# Designing a nanobody against a bacterial AMP-binding enzyme C-terminal domain

The most distinctive residue of this site is a phenylalanine on a helix, with lysines on either side of it. The target is an AMP-binding enzyme C-terminal domain-containing protein from bacteria, and the binder is a nanobody. Nothing here was measured in a laboratory: the structures and the binding outcomes alike are computational predictions.

Target sequence: MDDEGYLYLTDRKAFMIISGGVNIYPKETEDALIMHPKVADVAVFGVPHPEMGEEVKAVVQPANMSDIGEDLEAKFKFAFCKEKISHVKCPRSVDFEEELPRHPTGKLYKRLLKDRYWK

Starting nanobody: QVQLQESGGGLVQAGGSLRLSCAASGSISRYYRMTWYRQAPGKQREWVATMYDDGKTEYASSVEGRFTLSRDNAKNTVYLQMNSLKPEDTAVYYCNLDELRGDYWGQGTQVTVSS

The two are predicted to dock like this:
């Protein structure tokens, strides 16, 4: 397995979401959301849920912050993803950020985003 | 197995009101969402409104202020009160119940708003 393959597998394990006993890998949800023309960047991870353990959250960097007022959150939660991936992988909550924490090399510091929700 | 039955659709004049019902039968988990969608002929299905199991609601901007969700927990039924109806509200309205392990749809109910 090459270095990129090893990093991919390690990242997949570290950010697996367990929601109601179902294992969910964020990459499928991230790959779907990044295809939307109003999404510039995205990170998907689990956040605490009182009985499911975790729920799927997407943090989206929109292509233009002004697009948020067009029911954009609801479109991601209730429409766009539902047409493309299985129900359990769709984000149940969406937050918007002007910029995601990426290293200049392109690496996303997803742990920094996730930790904001796990205090 | 959850089954959903919509009712309350019909023909109404612009400015009128209708109340749609979505009755759920079967075993429902505690953390569900009940969503209304609608689809006009030749158009994509669009999100209308969602009620969460804790009673929180969200509405599409096109219907906010005119449509109101409510719930009767004893009957496992969610209602969509539609006021100030417009011809552009004409569509088949579908209810959806979304819980972690299940995604269930009703058969739809026709709403027609005449000018």
């Amino acid at each position: 397995m090459d270095d990129e393959g090893y990093l991919y597998l390690t990242d997949r394990k570290a950010f697996m979401i367990i929601s109601g006993g179902v294992n969910i890998y964020p990459k499928e949800t991230e790959d779907a959301l990044i295809m939307h023309p109003k999404v510039a960047d995205v990170a998907v991870f689990g956040v605490p849920h009182p009985e499911m353990g975790e729920e799927v959250k997407a943090v989206v960097q929109p292509a233009n912050m002004s697009d948020i007022g067009e029911d954009l959150e609801a479109k991601f939660k209730f429409a766009f993803c539902k047409e493309k991936i299985s129900h359990v992988k769709c984000p149940r909550s969406v937050d918007f950020e002007e910029e995601l924490p990426r290293h200049p090399t392109g690496k996303l510091y997803k742990r920094l985003l996730k930790d904001r929700y796990w205090k | 197995q959850v089954q959903l039955q919509e009712s309350g659709g019909g023909l109404v004049q612009a400015g009128g009101s209708l109340r749609l019902s979505c009755a759920a039968s079967g075993s429902i988990s505690r953390y569900y969402r009940m969503t209304w969608y609608r689809q006009a002929p030749g158009k994509q299905r669009e999100w209308v409104a969602t009620m969460y199991d804790d009673g929180k609601t969200e509405y599409a901007s096109s219907v906010e202020g005119r449509f109101t969700l409510s719930r009767d927990n004893a009957k496992n039924t969610v209602y969509l009160q539609m006021n100030s109806l417009k011809p552009e509200d004409t569509a088949v309205y579908y209810c959806n119940l979304d819980e972690l392990r299940g995604d269930y749809w009703g058969q739809g109910t026709q709403v027609t708003v005449s000018s």

Residues are numbered sequentially along each chain, not by an antibody scheme.

The phenylalanine is target F78, flanked by K77 and K82. In the starting model, binder R33 (CDR1), Y37 and W47 (framework) and T50 (CDR2) all lay against F78. Binder E58 formed a salt bridge with target K77. CDR3 supplied the partners for target K82: an H-bond from N96 and salt bridges from D98 and D103. Binder L100, also in CDR3, rested against target G20 and M52. Each mutant below was compared with the parent, meaning the best design up to that point.

## 1. N96->Q with L100->W

Both mutations fell in CDR3. N96 made an H-bond to target K82, and L100 sat against target G20 and M52.

The modelled interaction got much weaker, and the parent was kept. The model settled on no trustworthy placement for this mutant, so its new contacts can't be read. Both replacements are larger than the originals, and the added bulk may not have fitted, but the pair doesn't show which one mattered.

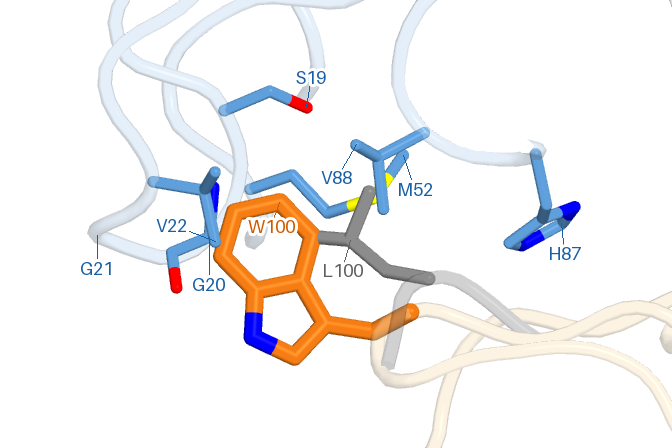
Close-up of L100->W on the parent's pose, with the old side chain in gray, the new one in orange and target residues S19, G20, G21, V22, M52, H87 and V88 in blue. In every panel, a dashed line is a polar contact in that particular model; a bond that most other predictions lack is treated as absent in the text.

## 2. R33->Y with L100->D

R33, in CDR1, lay against target F78 and R92, with its positive charge uncomfortably near that of R92. L100 again covered target G20 and M52.

This mutant came out behind in the prediction, by a plain margin, and the parent stayed. The binder moved on the target. Y33 still reached F78 and added H87, while D100 made an H-bond to H87 through its backbone. The salt bridge between binder R30 and target E51 was lost. One likely factor is that a charged aspartate side chain can't replace leucine's hydrophobic contact with M52, though the two mutations weren't separated.

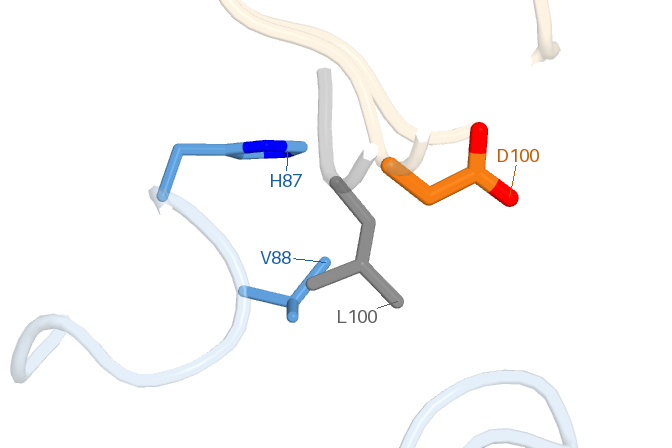
Close-up of L100->D, with the old binder laid onto the new pose and target residues H87 and V88 drawn.

## 3. D54->S with G102->D

D54, in CDR2, had no lasting contact with the target. G102, in CDR3, only grazed target H87.

The pair was expected to hurt affinity badly, so the parent was unchanged. No reliable pose emerged. The parent's contacts don't explain so large a loss, since neither residue was doing much at the interface.

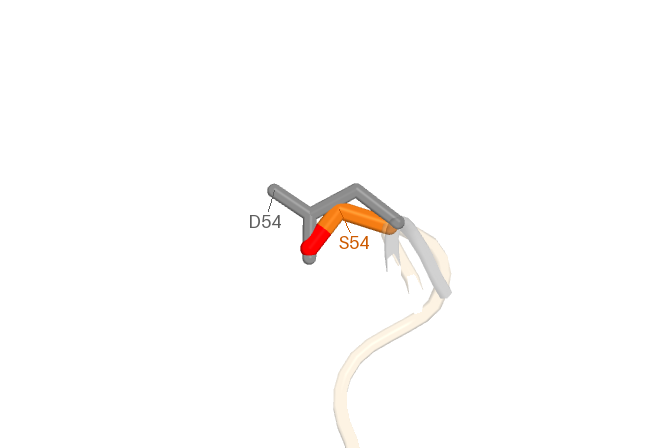
Close-up of D54->S on the parent's pose, where no target residue is close enough to be drawn.

## 4. R101->Y with D103->N

These CDR3 neighbors had unequal roles. R101 made only a glancing contact with target G20, while D103 formed a salt bridge with target K82 and lay against H87.

The prediction put this mutant far behind the parent, which was retained. Its binding pose could not be modelled with confidence. Asparagine is close to aspartate in size but has no charge, so it can't form the salt bridge with K82. That is a plausible cause, although R101->Y may have contributed.

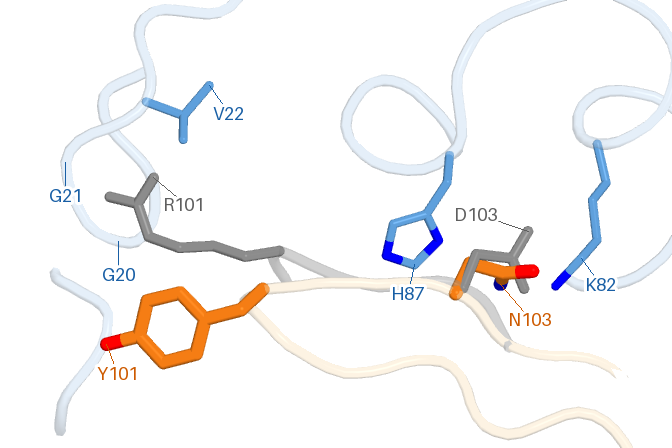
Close-up of R101->Y and D103->N on the parent's pose, with target residues G20, G21, V22, K82 and H87.

## 5. D98->E

This single mutation changed a busy CDR3 residue. D98 formed salt bridges with target K82 and R92, and it both H-bonded to H87 and rested against it.

Affinity was expected to drop sharply, and the parent carried on. No dependable pose was found. Glutamate has the same charge but a longer side chain, so the likely lesson is that negative charge alone isn't enough here and that length matters too.

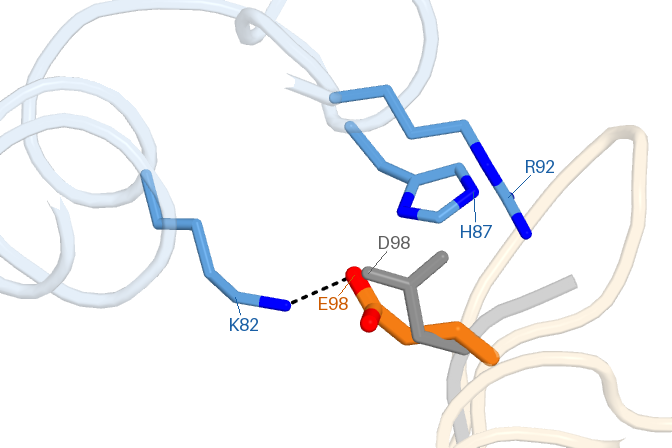
Close-up of D98->E, with target residues K82, H87 and R92.

## 6. L100->F with R101->L

L100 covered target G20 and M52, and its neighbor R101 just brushed G20.

The modelled interaction became far weaker, leaving the parent in place. Again the model gave no pose worth interpreting. Phenylalanine is hydrophobic like leucine but bulkier, so it may have been too large for the space. The simultaneous loss of R101's charge keeps that uncertain.

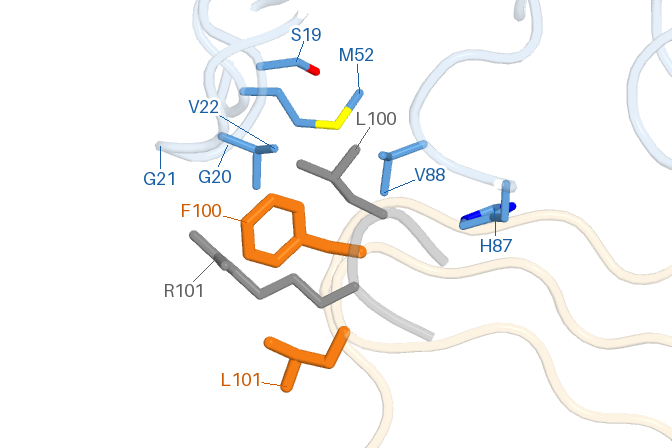
Close-up of L100->F and R101->L on the parent's pose, with target residues S19, G20, G21, V22, M52, H87 and V88.

## 7. Y32->F with Y52->W

Y32, in CDR1, had no lasting contact with the target. Y52, in CDR2, made an H-bond to target K77.

This mutant was expected to bind better, by a plain margin, and it became the new parent. F32 now lay against target H87 and V88, and W52 against F78 and R92. The binder shifted, and R33's side chain gained an H-bond to the backbone of K77, though its charge now sat near that of K82. The R30 salt bridge with E51 was lost. The added aromatic contact probably outweighed the lost H-bond from Y52, but this pair doesn't divide the credit.

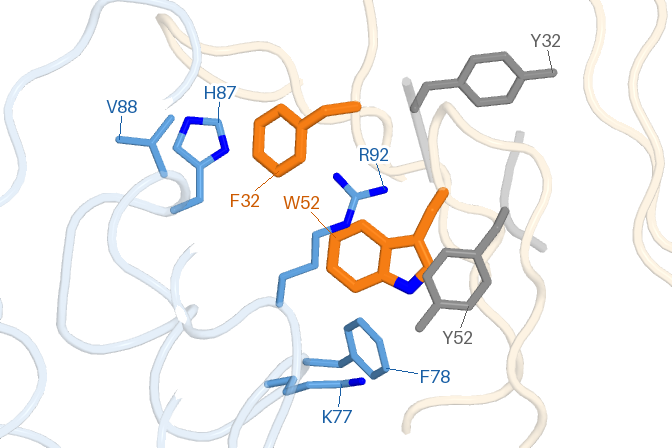
Close-up of Y32->F and Y52->W, with target residues K77, F78, H87, V88 and R92.

## 8. D98->S with L100->G

In the new parent, D98 formed a salt bridge with target K82 and both H-bonded to and lay against H87. L100 now rested on V88.

The pair was predicted to reduce affinity greatly, so the parent from mutant 7 remained. No credible pose came back. Serine has no charge to pair with K82, and glycine has no side chain to cover V88. Either loss could be responsible.

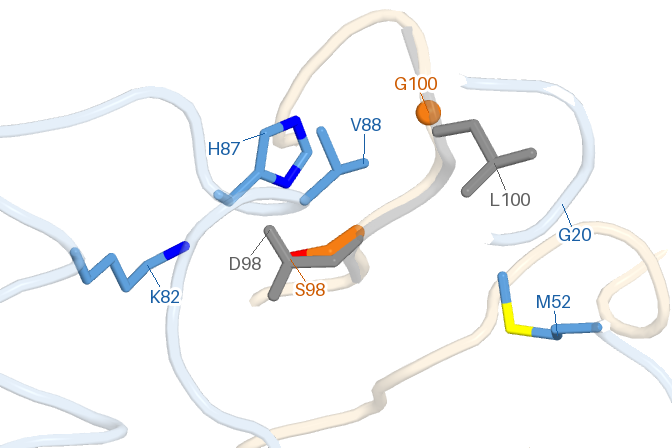
Close-up of D98->S and L100->G on the parent's pose, with target residues G20, M52, K82, H87 and V88.

## 9. W52->I with D53->S

Both residues are in CDR2. W52 lay against target F78 and R92, and D53 formed a salt bridge with R92.

The mutant came out far behind in the prediction and was set aside. The binder adopted another pose, in which I52 touched K82 and H87 and S53 held nothing steadily. Isoleucine lacks an aromatic ring and serine lacks a charge, so both original interactions were gone. Their separate costs remain unknown.

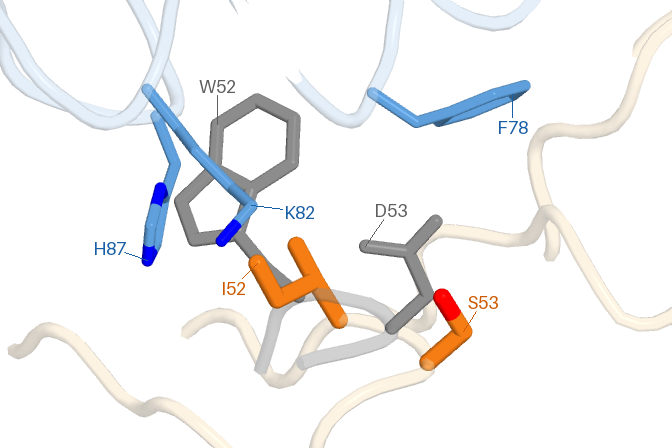
Close-up of W52->I and D53->S, with the old binder laid onto the new pose and target residues F78, K82 and H87 drawn.

## 10. D53->N with L100->K

D53 again supplied the salt bridge with target R92, and L100 the contact with V88.

The modelled interaction got weaker, plainly but not drastically, and the parent held. In a changed pose, N53 only skimmed F78 and K82, while K100 found a new salt bridge with target E70. Neutral asparagine can't pair with R92 as aspartate did, and the new salt bridge apparently didn't compensate.

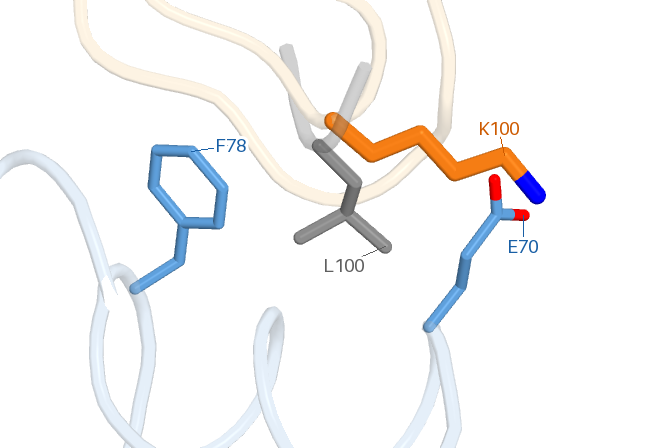
Close-up of L100->K, with the old binder laid onto the new pose and target residues E70 and F78 drawn.

## 11. W52->Y

This mutation stood alone, returning the position to its starting residue while F32 stayed. W52 was in contact with target F78 and R92.

It was expected to hurt severely, and W52 was kept. Y52 recovered its H-bond to K77, but F32 lost H87 and D53 lost its salt bridge with R92. Tryptophan's larger aromatic surface likely suits F78 and R92 better than tyrosine's in this parent.

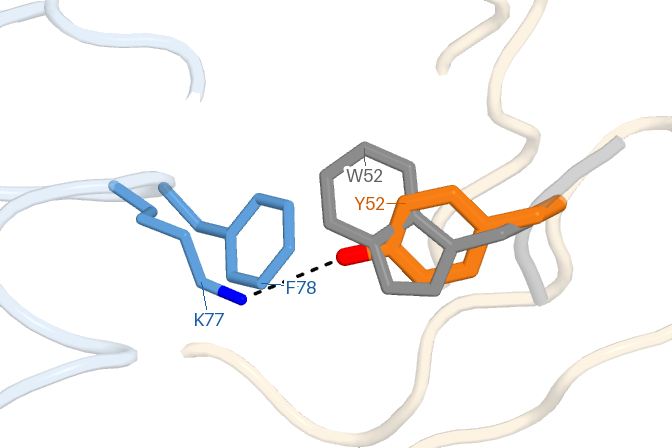
Close-up of W52->Y, with the old binder laid onto the new pose and target residues K77 and F78 drawn.

## 12. D103->K

D103, in CDR3, formed a salt bridge with target K82 and touched H87.

The prediction was a large loss of affinity, and the parent was left as it was. The model offered no firm pose. Lysine reverses the charge, so repulsion from K82 would replace attraction, which is a likely reason for the drop.

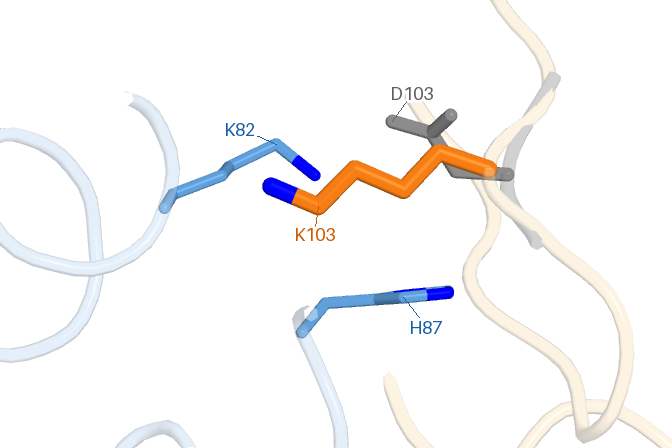
Close-up of D103->K on the parent's pose, with target residues K82 and H87.

## 13. Y31->N

Y31, in CDR1, had no lasting contact with the target in this parent.

The mutation was expected to enhance affinity, by a plain margin, and the mutant became the new parent. N31 settled against target M52 and made an H-bond to R92. R33 gained contact with H87, while F32 lost its contact there and D98 lost its H-bond to the same residue. A smaller, polar side chain able to H-bond with arginine probably suits this spot better than tyrosine.

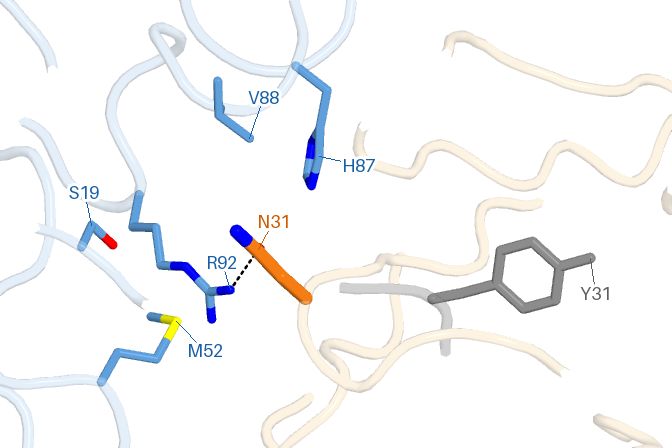
Close-up of Y31->N, with the old binder laid onto the new pose and target residues S19, M52, H87, V88 and R92 drawn.

## 14. D54->M with N96->D

D54, in CDR2, made passing contact with target H49 and R92. N96, in CDR3, held its H-bond to K82.

The modelled interaction weakened greatly, and the parent from mutant 13 stood. No pose could be trusted. The contacts don't settle why: by charge alone, an aspartate near K82 might have looked favorable.

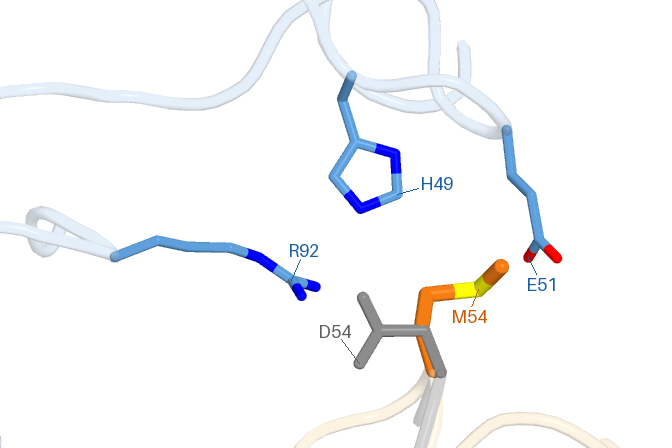
Close-up of D54->M on the parent's pose, with target residues H49, E51 and R92.

## 15. R30->N with E58->D

R30, in CDR1, had no steady partner. E58, in CDR2, formed a salt bridge with target K77 and touched F78, despite lying near the like-charged E73.

This pair was predicted to be much worse, and the parent was kept. Yet D58 retained both the salt bridge and the F78 contact, and E99 gained a backbone H-bond to H87. N30 touched nothing steadily, and R33 lost H87. These modest changes don't account for the size of the drop.

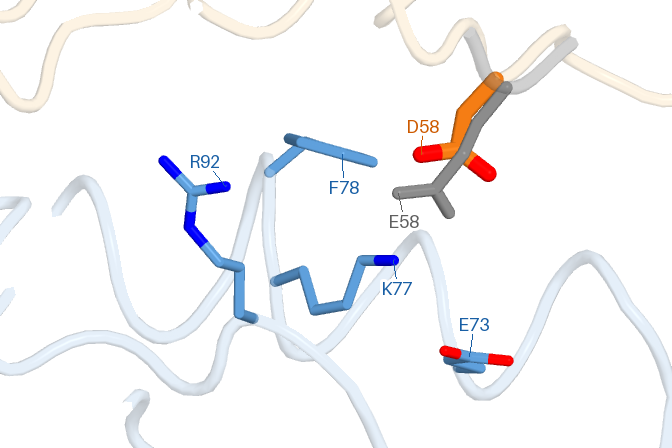
Close-up of E58->D, with target residues E73, K77, F78 and R92.

## 16. D98->K

D98 still formed its salt bridge with target K82 and lay against H87.

The mutation was expected to reduce affinity drastically, so the parent was unchanged. No pose was reliable enough to read. Placing a positive charge beside K82 likely swaps attraction for repulsion.

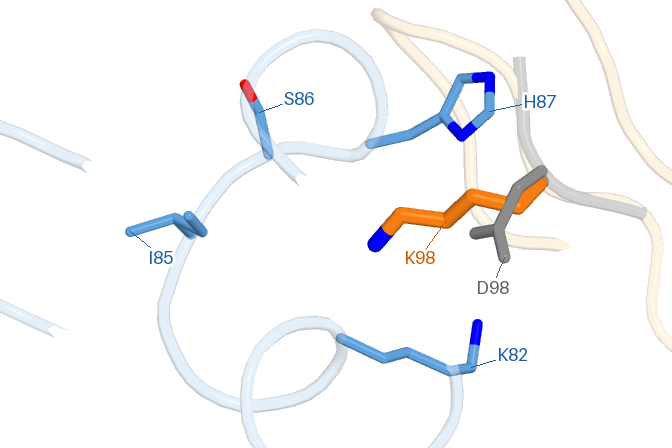
Close-up of D98->K on the parent's pose, with target residues K82, I85, S86 and H87.

## The best design

The overall best was mutant 13, which carries Y31->N, Y32->F and Y52->W. It was predicted to bind far better than the starting nanobody, with a confidently modelled interface.

Final nanobody: QVQLQESGGGLVQAGGSLRLSCAASGSISRNFRMTWYRQAPGKQREWVATMWDDGKTEYASSVEGRFTLSRDNAKNTVYLQMNSLKPEDTAVYYCNLDELRGDYWGQGTQVTVSS

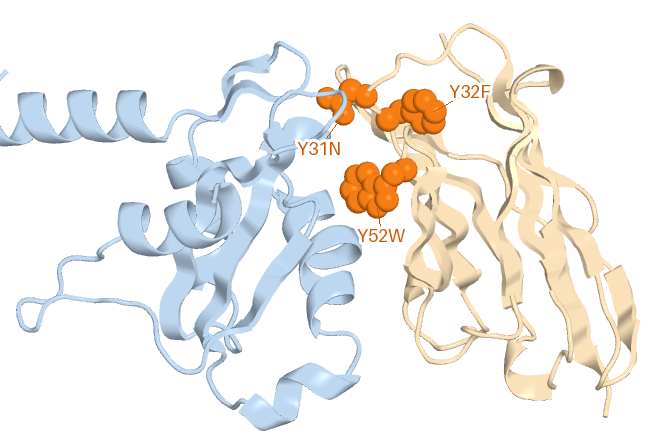
The whole final complex, with the target in pale blue, the binder in pale orange and the side chains that differ from the start as orange spheres.

## What this target wants from a binder

The predictions favor acidic CDR3 side chains facing target K82. At position 98, aspartate was preferred to glutamate and lysine in single mutations, so both charge and length appear to matter. At 103, lysine was strongly disfavored alone, and asparagine fared badly in a pair. N96 also H-bonds to K82, but its replacements were tested only alongside other mutations.

Around F78 and R92, the predictions favor a broad aromatic side chain at position 52. Tryptophan clearly beat tyrosine once F32 was in place, and isoleucine did poorly in a pair. Beside it, an acid at 53 can pair with R92, and both neutral replacements came in losing pairs. Position 31 favors a small polar asparagine that reaches M52 and R92. Phenylalanine at 32 arrived with W52, so its own share is unproven.

Leucine at 100 is worth keeping: larger, smaller and charged replacements all fell behind, though always with a second mutation. E58 is also best left alone, with the same doubt. Y37, W47, T50 and S61 contact the target in the final model but were never varied, so their importance is inferred from contacts only.

The main things to avoid are positive charge facing K82, loss of the aromatic surface at 52, and the assumption that residues with few contacts are free to change. D54 and G102 touched little, yet the pairs that included them were predicted to do badly.